# Computed substitutions in a helical minibinder against a DUF6950 domain-containing protein

## Target and binding site

The target was a DUF6950 domain-containing protein, a member of a family named for a domain of unknown function. The sequence modelled may be one domain of a longer protein.

Target sequence: MIRVSDWETRLSEYIAAMRLEPFAWGQNDCCTFSAGAIEAITGTDPMPEFRGKYDTALGAARTLDGKTLEEVLDAKFDEIPIGFAQRGDLAMFDGCVGVIGGDYGWFVSEDGLERIKRPLWDKAWGVGRG

The site combined helical, strand and loop surfaces. Its helices offered mostly small or apolar residues (C30, C31, A57, L58, A60, A61, L64). Nearby strands supplied F93, C96, F107 and I116, and loops added W25, Y54 and G66. Charged target residues, among them R62, D94, E110 and E114, lay around this apolar surface.

The binder was an 82-residue helical minibinder.

Starting binder sequence: QPSEEEVRRRYEALKEELRRRGRELSRDEIFALYEQHVGGDADEEDRHIFEVIVAMGGPGNRRGVADDLDELEERQLERLRA

Modelled complex:
Amino acid sequence: MIRVSDWETRLSEYIAAMRLEPFAWGQNDCCTFSAGAIEAITGTDPMPEFRGKYDTALGAARTLDGKTLEEVLDAKFDEIPIGFAQRGDLAMFDGCVGVIGGDYGWFVSEDGLERIKRPLWDKAWGVGRG
Amino acid sequence: QPSEEEVRRRYEALKEELRRRGRELSRDEIFALYEQHVGGDADEEDRHIFEVIVAMGGPGNRRGVADDLDELEERQLERLRA
């Protein structure tokens, strides 16, 4: 997948829209939030099997079909060194995935997005980098 | 085999600890609490569901852990009734 020409604006608009959205399985969880950000910057939902397909943790687990979230992302994106990761790429912290905004990543929380600083990330993946 | 009342007490203790401390705990520490309180009765699917709760619920997410643990508790109670 390739980033659209105005991806920076689309990402900023997406983050603003999601900033205070409450958590909801299948609509606004780590997987679907991150997929929505990728869709904003590339025009393509990378995980169409997730959004709207479950509304509980059990449903999410069955959709993952025995895989971890990390394994799903490894199959869909290329891992990159954290030092090379840029705005719009993906970061992992403590098993959770978020969208890189710069020196921090945006991660879902109960009542909106949290910021997790770059030194805390465990892993990164490139998104639409050609 | 634990009674239903015992299962409910174990899950309530875990929920309370996660509400109190969950923001301070790493993923590994949260899994250790899970195993400590209810792991003796968890099957592989239960562990996978708990993994998903922690991973997809966001870092330090305490909002849905108690509610999402209700699903795991009910799965165990259903096994006792079978």
């Amino acid at each position: 997948m390739i980033r659209v020409s105005d991806w920076e604006t689309r990402l900023s608009e997406y983050i603003a829209a999601m900033r205070l959205e409450p958590f909801a399985w299948g609509q606004n969880d780590c997987c679907t939030f991150s997929a929505g950000a990728i869709e904003a910057i590339t025009g393509t939902d990378p995980m169409p099997e997730f959004r709207g397909k479950y509304d509980t943790a059990l449903g999410a687990a069955r959709t993952l079909d025995g895989k971890t979230l990390e394994e799903v992302l490894d199959a869909k994106f290329d891992e990159i060194p954290i030092g090379f990761a840029q705005r719009g790429d993906l970061a992992m912290f403590d098993g959770c995935v978020g969208v890189i905004g710069g020196d921090y990543g945006w991660f879902v929380s109960e009542d909106g997005l949290e910021r997790i600083k770059r030194p805390l990330w465990d892993k990164a993946w490139g998104v639409g980098r050609g | 085999q634990p009674s239903e009342e015992e299962v409910r007490r174990r899950y309530e203790a875990l929920k309370e600890e996660l509400r109190r401390r969950g923001r301070e705990l790493s993923r590994d520490e949260i899994f250790a609490l899970y195993e400590q309180h209810v792991g003796g009765d968890a099957d592989e699917e239960d562990r996978h569901i708990f993994e998903v709760i922690v991973a997809m619920g966001g870092p330090g997410n305490r909002r849905g852990v108690a509610d999402d643990l209700d699903e795991l508790e009910e799965r165990q109670l259903e096994r006792l009734r079978a």

In the starting model, helix 3 of the binder lay at the centre of the interface. Its I49, V52, I53 and M56 packed against the target's helical residues and W25, while H48 reached A61 and G66. P59, in the loop after helix 3, covered F93, C96, F107 and I116. Helices 1, 2 and 4 contributed mainly polar and charged contacts at the edges.

Each variant below was made from the best design so far and compared with it. The structures were modelled, and every gain, loss or neutral effect reported here is likewise a computational estimate, not a measurement.

## P to M at position 59

This variant carried a single substitution, P to M at position 59, in the loop after helix 3. Once it was introduced, the modelled interaction between binder and target weakened, and the starting design was kept. P59 had packed on the target's F93, C96, F107 and I116. M59 packed on the same four residues and added a backbone-to-backbone hydrogen bond with V108. Elsewhere, binder I49 lost its packing on target A61. The contacts at position 59 therefore do not explain the loss.

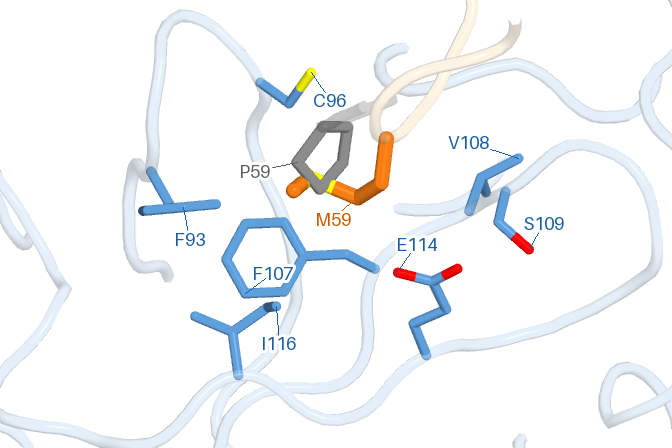
P to M at position 59, with the old side chain in gray, the new one in orange and target residues, including F93, C96, F107 and I116, in blue. Only one of the repeated predictions is pictured each time, with dashes for its possible hydrogen bonds; the text goes by what most predictions agree on, which may be fewer bonds.

## L to F at position 25, P to V at position 59 and R to K at position 75

This variant combined L to F at position 25, in the loop before helix 2, with P to V at position 59 and R to K at position 75, in helix 4. Introduced into the binder together, they gave a predicted affinity that was about the same, and none was carried forward. L25 had only grazed target D94, and F25 made no steady contact. V59 kept its packing on F93, C96 and F107, lost I116, and gained a backbone-to-backbone hydrogen bond with V108. R75 had placed a positive charge near the target's own R62; K75 kept that charge and touched R62 only lightly. The small gains and losses plausibly offset one another.

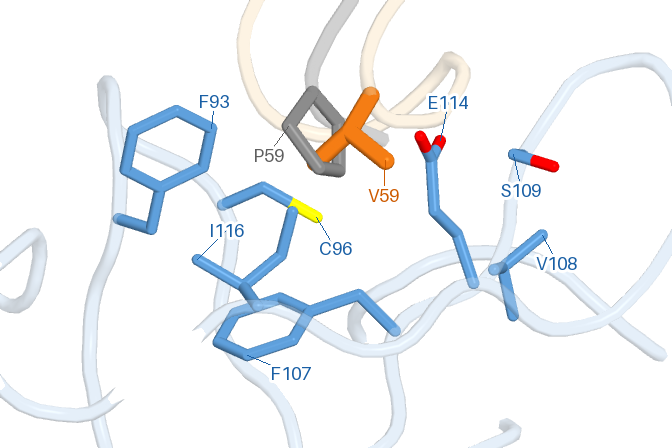
P to V at position 59, shown with target residues F93, C96, F107, V108 and I116.

## H to Y at position 48 and M to Q at position 56

Both substitutions lay in helix 3: H to Y at position 48 and M to Q at position 56. Following their introduction, predicted binding to the target was enhanced, and the pair was carried forward as the best design so far. H48 had packed on target A61 and G66, with a hydrogen bond to the backbone of A61. Y48 kept that packing, extended it to K67, and hydrogen-bonded to the backbone of G66 and K67. At position 56, the change gave up packing on Y54, A60 and L64. Q56 instead packed on W25, D29, C30 and C31, and its side chain hydrogen-bonded to the backbone of C30 and C31; the backbone-to-backbone bond with C30 remained. Tyrosine's combination of an aromatic ring and a polar hydroxyl may suit the G66–K67 stretch, but the two changes were not separated.

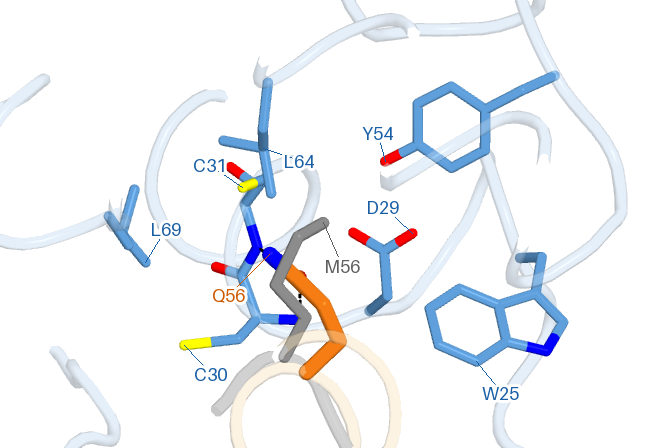
M to Q at position 56, shown with target residues W25, D29, C30, C31, Y54, L64 and L69.

## G to M at position 57

The only substitution here was G to M at position 57, at the end of helix 3. Once it was introduced, the predicted interaction between binder and target strengthened, and M57 was carried forward. G57 had lightly touched target F23, V108 and S109. M57 packed on F23 and W25. Binder R62 also gained a hydrogen bond to the backbone of target D94, while binder E71 lost hydrogen bonds to T56 and to the backbone of A57. Because this was a single change, the gain belongs to it. The likely reason is that a long apolar side chain covered two aromatic residues that glycine, with no side chain, could not.

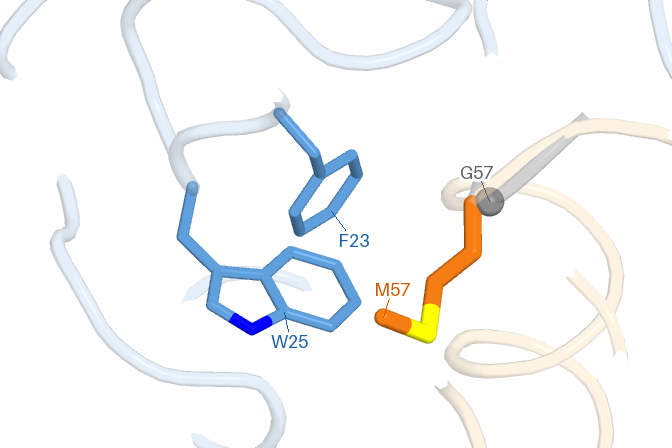
G to M at position 57, shown with target residues F23 and W25.

## A to M at position 55, Q to K at position 56 and E to D at position 71

Two neighbouring positions in helix 3 changed, A to M at position 55 and Q to K at position 56, along with E to D at position 71 in helix 4. Introduced into the binder, the set gave a predicted affinity that was severely compromised, and it was dropped. M55 still packed on target L69. Q56 had packed on W25, D29 and C31 and hydrogen-bonded with C30 and C31, whereas K56 packed on F23 and W25 and made none of those hydrogen bonds. D71 still packed on L58 but lost the hydrogen bond to its backbone. The backbone hydrogen bond from binder G60 to E114 also disappeared. A positive charge at position 56, where the surroundings are largely apolar, is one plausible cost, though the three changes cannot be told apart.

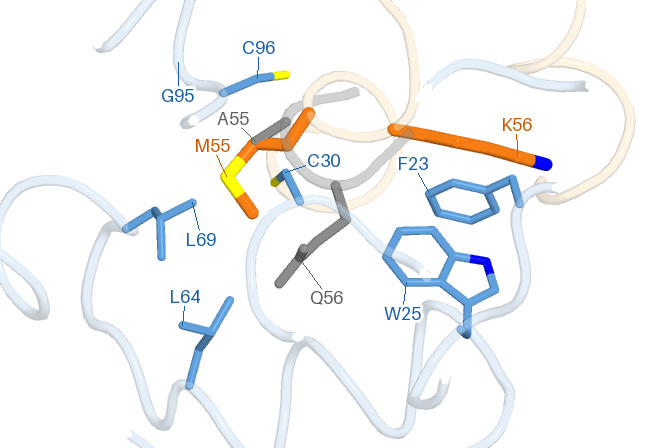
Q to K at position 56 and A to M at position 55, shown with target residues that include F23, W25, C30 and L69.

## E to F at position 45 and I to D at position 49

Both changes were in helix 3: E to F at position 45 and I to D at position 49. Following them, predicted binding to the target was greatly reduced, and neither was kept. E45 had only brushed target L58, and F45 made no steady contact. I49 had packed on L58; D49 packed on L58 and A61 and formed a salt bridge with target R62. Other contacts shifted as well: I53 lost W25, Q56 lost D29, and E71 lost its hydrogen bond to the backbone of L58. Placing a charge against apolar L58 and A61 may have cost more than the new salt bridge returned, but E to F at position 45 could also have contributed.

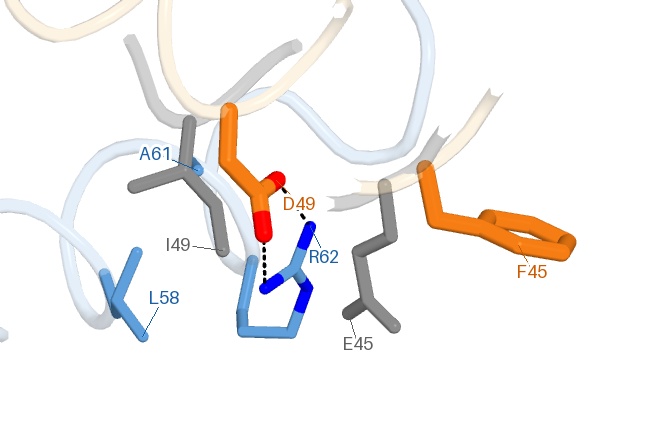
I to D at position 49 and E to F at position 45, shown with target residues L58, A61 and R62.

## Q to F at position 56 and N to K at position 61

This variant paired Q to F at position 56 with N to K at position 61, in the loop before helix 4. Once they were introduced, the modelled interaction between binder and target persisted essentially unaltered, and the best design so far stayed in place. F56 kept W25, D29 and C31 and added packing on Y54, A60, L64 and L69. It kept the backbone-to-backbone bond with C30 but lost the side-chain hydrogen bonds to the backbone of C30 and C31. N61 had packed on S109 and E110; K61 packed on E110 alone and gained a salt bridge with D111. Binder E71 gained contact with T56, and G60 lost its hydrogen bond to E114. Wider apolar contact and lost polar contact may have balanced.

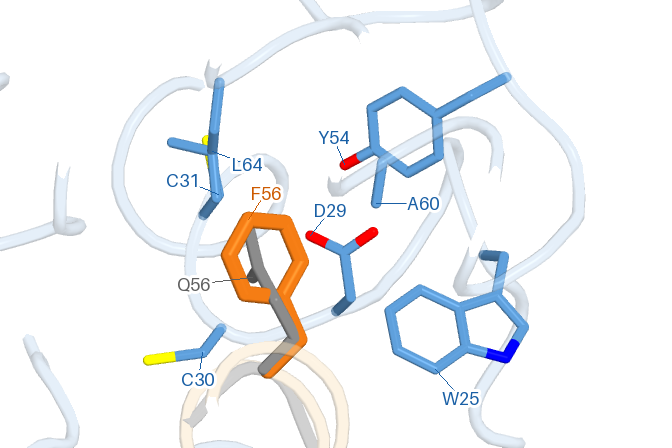
Q to F at position 56, shown with target residues W25, D29, C30, C31, Y54, A60 and L64.

## R to L at position 27

R to L at position 27, at the start of helix 2, was tested alone. Introduced into the binder, it gave a predicted affinity that was compromised, and R27 was retained. Both residues packed on target D94, and the backbone hydrogen bond from position 27 to D94 survived. Binder E71 even gained a hydrogen bond to T56. What the substitution removed was a positive charge beside the negative D94, which probably accounts for the loss.

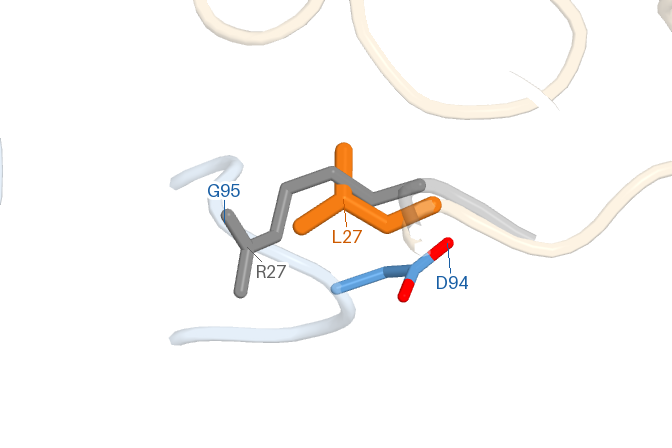
R to L at position 27, shown with target residues D94 and G95.

## A to S at position 55

A to S at position 55, in helix 3, was also a single change. Following it, predicted binding to the target was about the same, and A55 was kept. A55 had packed on target L69. S55 lost that packing and only lightly touched C30, G95 and C96, while Q56 lost its packing on D29. Both side chains are small, which may be why the exchange mattered so little.

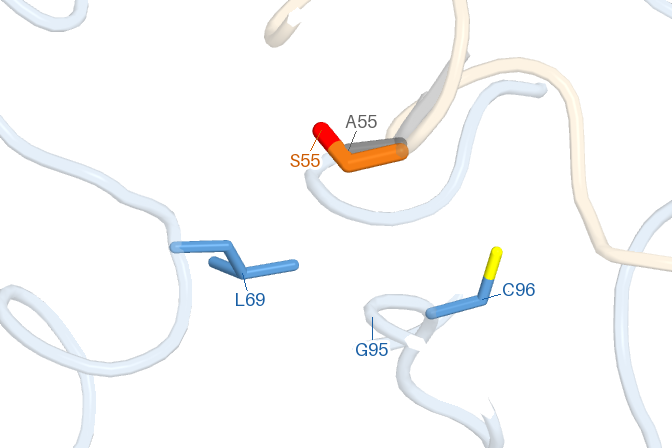
A to S at position 55, shown with target residues L69, G95 and C96.

## Y to Q at position 48, M to L at position 57 and R to H at position 62

Three contact positions changed together: Y to Q at position 48, M to L at position 57, and R to H at position 62, at the start of helix 4. Once they were introduced, the predicted interaction between binder and target weakened greatly, and all three were discarded. Q48 merely grazed G66, where Y48 had packed on A61, G66 and K67 and hydrogen-bonded to the backbone of the last two. L57 kept the packing on F23 and W25. Binder R62 had made a salt bridge with D94 and a hydrogen bond to its backbone, while H62 only grazed D94. A new salt bridge between binder E45 and target R62 did not compensate. The loss of the firm contacts at positions 48 and 62 is the likeliest reason, although their shares are unknown.

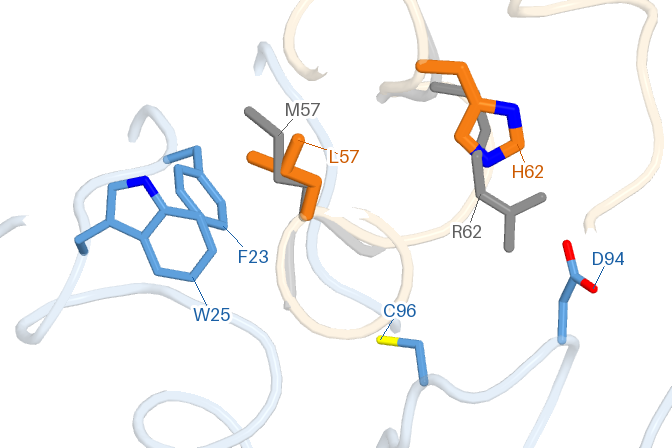
M to L at position 57 and R to H at position 62, shown with target residues F23, W25, D94 and C96.

## F to L at position 31, D to S at position 41 and Q to M at position 56

This variant combined F to L at position 31 and D to S at position 41, both in helix 2, with Q to M at position 56. Introduced into the binder, the set gave a predicted affinity that was improved, and all three became part of the best design so far. Positions 31 and 41 made no steady target contact before or after. The change at position 56 restored the starting residue. M56 packed on W25, D29, C31, Y54, A60 and L69 and kept the backbone-to-backbone bond with C30, but gave up the side-chain hydrogen bonds to the backbone of C30 and C31. Methionine's flexible apolar side chain suits such a surface, yet the helix 2 changes may also have helped, and nothing here separates them.

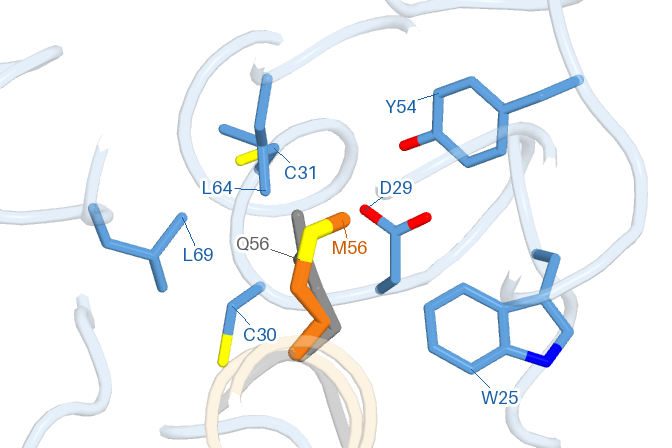
Q to M at position 56, shown with target residues W25, D29, C30, C31, Y54, L64 and L69.

## V to A at position 54

V to A at position 54, in helix 3, was a single substitution. Following it, predicted binding to the target was reduced, and V54 stayed. Valine and alanine alike made only light contact with target C96, so the interface contacts do not explain the result.

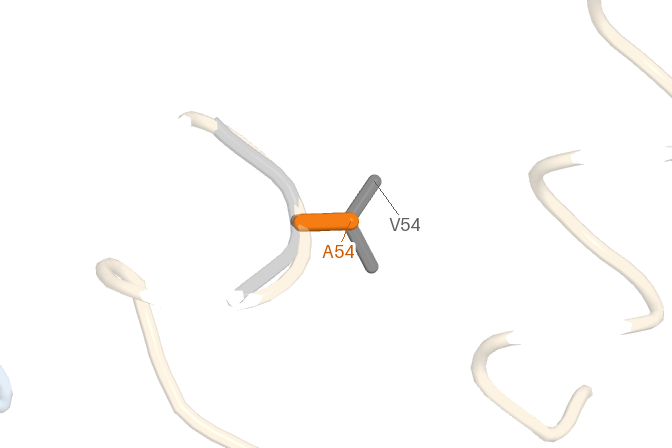
V to A at position 54, where no target residue is close enough to be drawn.

## Y to H at position 48 and N to K at position 61

Here Y to H at position 48, which restored the starting residue, was joined by N to K at position 61. Once they were introduced, the modelled interaction between binder and target weakened greatly, and both were rejected. H48 still packed on A61 and G66 but lost K67 and the hydrogen bonds to the backbone of G66 and K67. K61 kept E110 and lost S109. Binder I49 gained packing on A61. The shorter reach of histidine is a plausible cause, but the change at position 61 was not separated from it.

## S to L at position 26, Y to W at position 48 and M to A at position 57

S to L at position 26, in the loop before helix 2, was combined with Y to W at position 48 and M to A at position 57. Introduced into the binder, they gave a predicted affinity that was compromised, and none was carried forward. L26 packed on D94, which S26 had only touched. W48 packed on G66, K67 and T68, losing A61 and the hydrogen bonds that Y48 had made to the backbone of G66 and K67. A57 lightly touched F23, W25 and V108 where M57 had packed firmly on the first two. Alanine is probably too small to cover those aromatic residues, though the tryptophan may share the blame.

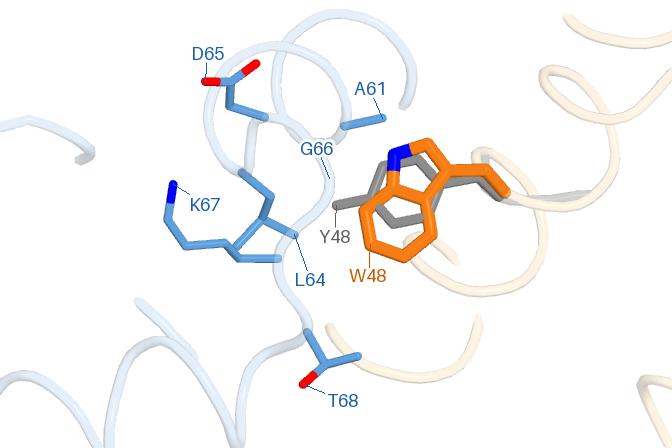
Y to W at position 48, shown with target residues A61, L64, D65, G66, K67 and T68.

## M to I at position 57, G to N at position 58 and D to L at position 68

M to I at position 57, G to N at position 58, in the following loop, and D to L at position 68, in helix 4, were introduced together. Following them, predicted binding to the target was greatly reduced, and the best design so far was unchanged. I57 kept W25 but lost F23. N58 made light contact with several strand and loop residues, including F107, V108 and E114. D68 had hydrogen-bonded to and packed on W25; L68 packed on A57 instead. Y48 lost A61 and K67, and a new salt bridge between binder R23 and E114 did not rescue the variant. Leucine cannot replace aspartate's side-chain hydrogen bond, which is one likely part of the loss.

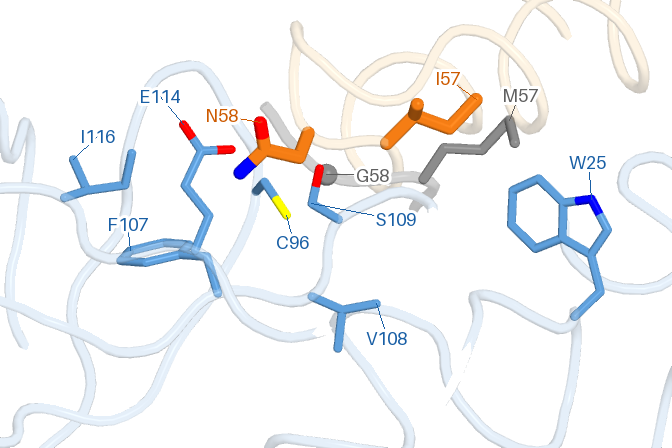
M to I at position 57 and G to N at position 58, shown with target residues that include W25, C96, F107, V108 and E114.

## V to F at position 52 and G to M at position 58

This variant placed larger side chains at two positions, V to F at position 52, in helix 3, and G to M at position 58. Once they were introduced, the predicted interaction between binder and target weakened greatly, and neither was kept. F52 retained A60, A61 and L64 and added W25. M58 packed on F93, C96, F107, S109 and I116, where G58 had made only light contacts. Meanwhile A55 lost L69, and M56 lost Y54 and its backbone-to-backbone bond with C30. The added bulk may have disturbed these neighbouring contacts, but which substitution was responsible is unknown.

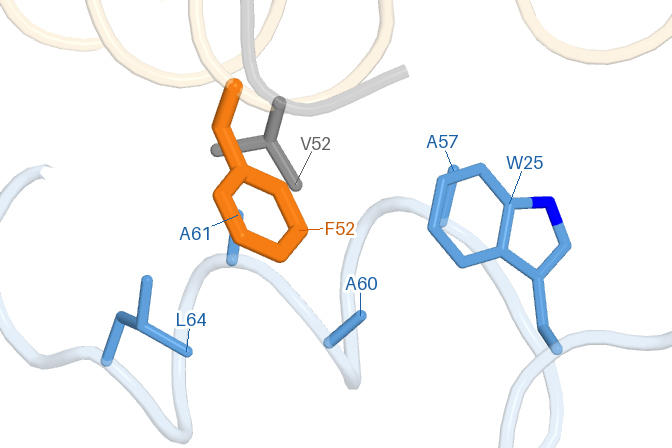
V to F at position 52, shown with target residues W25, A57, A60, A61 and L64.

## M to Y at position 57, P to L at position 59 and N to H at position 61

Three nearby positions changed: M to Y at position 57, P to L at position 59 and N to H at position 61. Introduced into the binder, they gave a predicted affinity that was compromised, and all were dropped. Y57 still packed on F23 and W25, and H61 still packed on S109 and E110. L59 kept F93, F107 and I116, lost C96, and gained a backbone-to-backbone hydrogen bond with V108. Beyond these sites, M56 lost A60 and G60 lost its hydrogen bond to E114. These modest shifts do not clearly explain the drop.

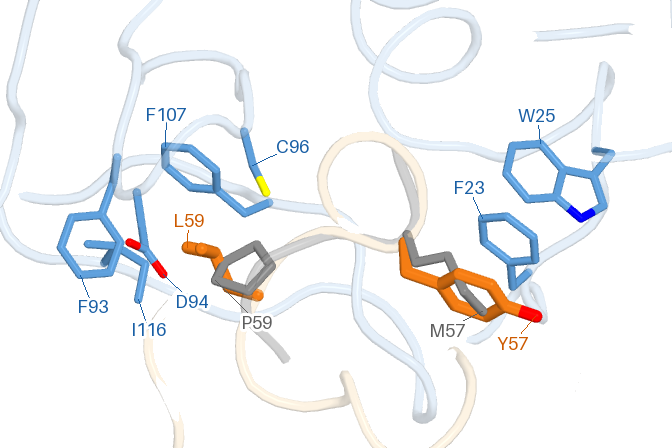
P to L at position 59 and M to Y at position 57, shown with target residues that include F23, W25, F93, F107 and I116.

## M to Q at position 57, P to M at position 59 and E to K at position 71

M to Q at position 57 and P to M at position 59 were combined with E to K at position 71. Following them, predicted binding to the target was reduced, and none was carried forward. Q57 still packed on F23 and W25. M59 kept F93, C96 and F107, exchanged I116 for S109, and gained a backbone-to-backbone bond with V108. K71 made no steady contact, whereas E71 had hydrogen-bonded to the backbone of L58. I53, A55 and M56 lost packing on W25, L69 and C31, respectively. The lost hydrogen bond at position 71 may have contributed, but the changes were not separated.

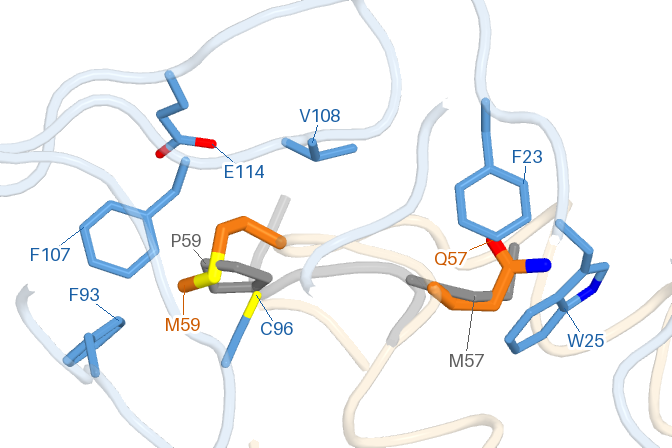
P to M at position 59 and M to Q at position 57, shown with target residues that include F23, W25, F93, C96, F107 and V108.

## I to F at position 53

I to F at position 53, in helix 3, was tested alone. Once it was introduced, the modelled interaction between binder and target weakened, and I53 was retained. I53 had packed on W25 and A57; F53 kept only A57. Binder D68 likewise lost its packing on W25, and Y48 lost A61, while I49, D68 and E71 picked up contacts with A61, A57 and L58. The larger aromatic ring probably fitted less well beside W25.

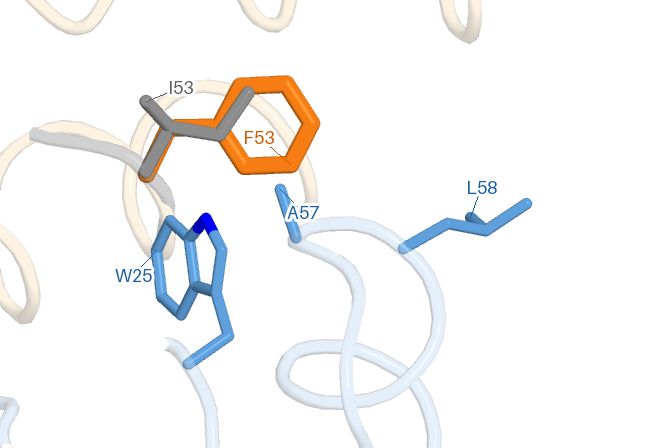
I to F at position 53, shown with target residues W25, A57 and L58.

## The overall best design

The overall best was the variant that introduced L31, S41 and M56 on top of the earlier Y48 and M57. It was predicted to be far better than the starting design, from which it differs at positions 31, 41, 48 and 57; position 56 ended as the original methionine.

Final binder sequence: QPSEEEVRRRYEALKEELRRRGRELSRDEILALYEQHVGGSADEEDRYIFEVIVAMMGPGNRRGVADDLDELEERQLERLRA

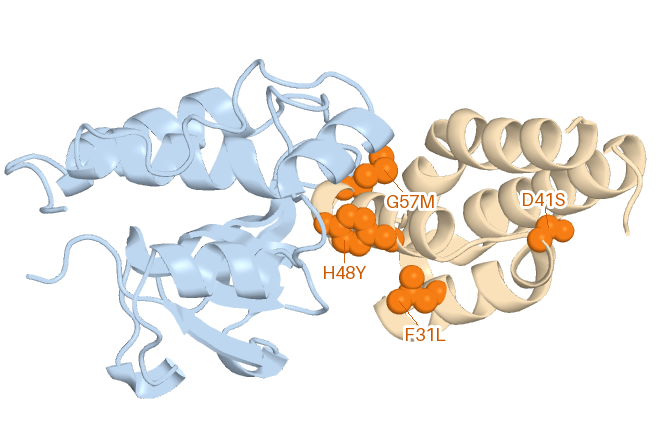
The whole final complex, with the target in pale blue, the binder in pale orange and the side chains that differ from the start as orange spheres.

## What this target wants from a binder

The predictions favor a helix 3 that presents fitted apolar side chains to the target. I49 faces L58, V52 faces A60, A61 and L64, and I53 faces W25 and A57. Phenylalanine at position 53 was unfavorable by itself. Aspartate at position 49 and phenylalanine at position 52 appeared only in much weaker combinations, so the case against them is less certain. Position 55 tolerated serine and appears to need only a small residue.

The clearest gain was methionine at position 57, covering F23 and W25. Leucine, alanine, isoleucine, tyrosine and glutamine there all belonged to weaker variants, though always alongside other changes. Position 56 is less settled: methionine and glutamine each arrived in an improved combination, phenylalanine in a neutral one, and lysine in a much weaker one. An uncharged side chain seems the safer choice.

At position 48, the predictions favor tyrosine, which packs on A61, G66 and K67 and hydrogen-bonds to the backbone of the last two. Histidine, glutamine and tryptophan made fewer of these contacts, again in combinations.

Around the edge, charge should complement the target. R27 beside D94 has the support of a single substitution; R62, also at D94, has only combined evidence. D68 at W25 and E71 at the backbone of L58 are likewise reasonable to preserve.

In the loop after helix 3, the predictions favor keeping P59 against F93, C96, F107 and I116, since methionine alone was worse, although a valine-containing variant was neutral. Added side chains at G58 are best avoided, with the caution that both examples included other changes. Finally, V54 shows that a residue with little target contact can still matter, and that counting contacts does not explain every prediction.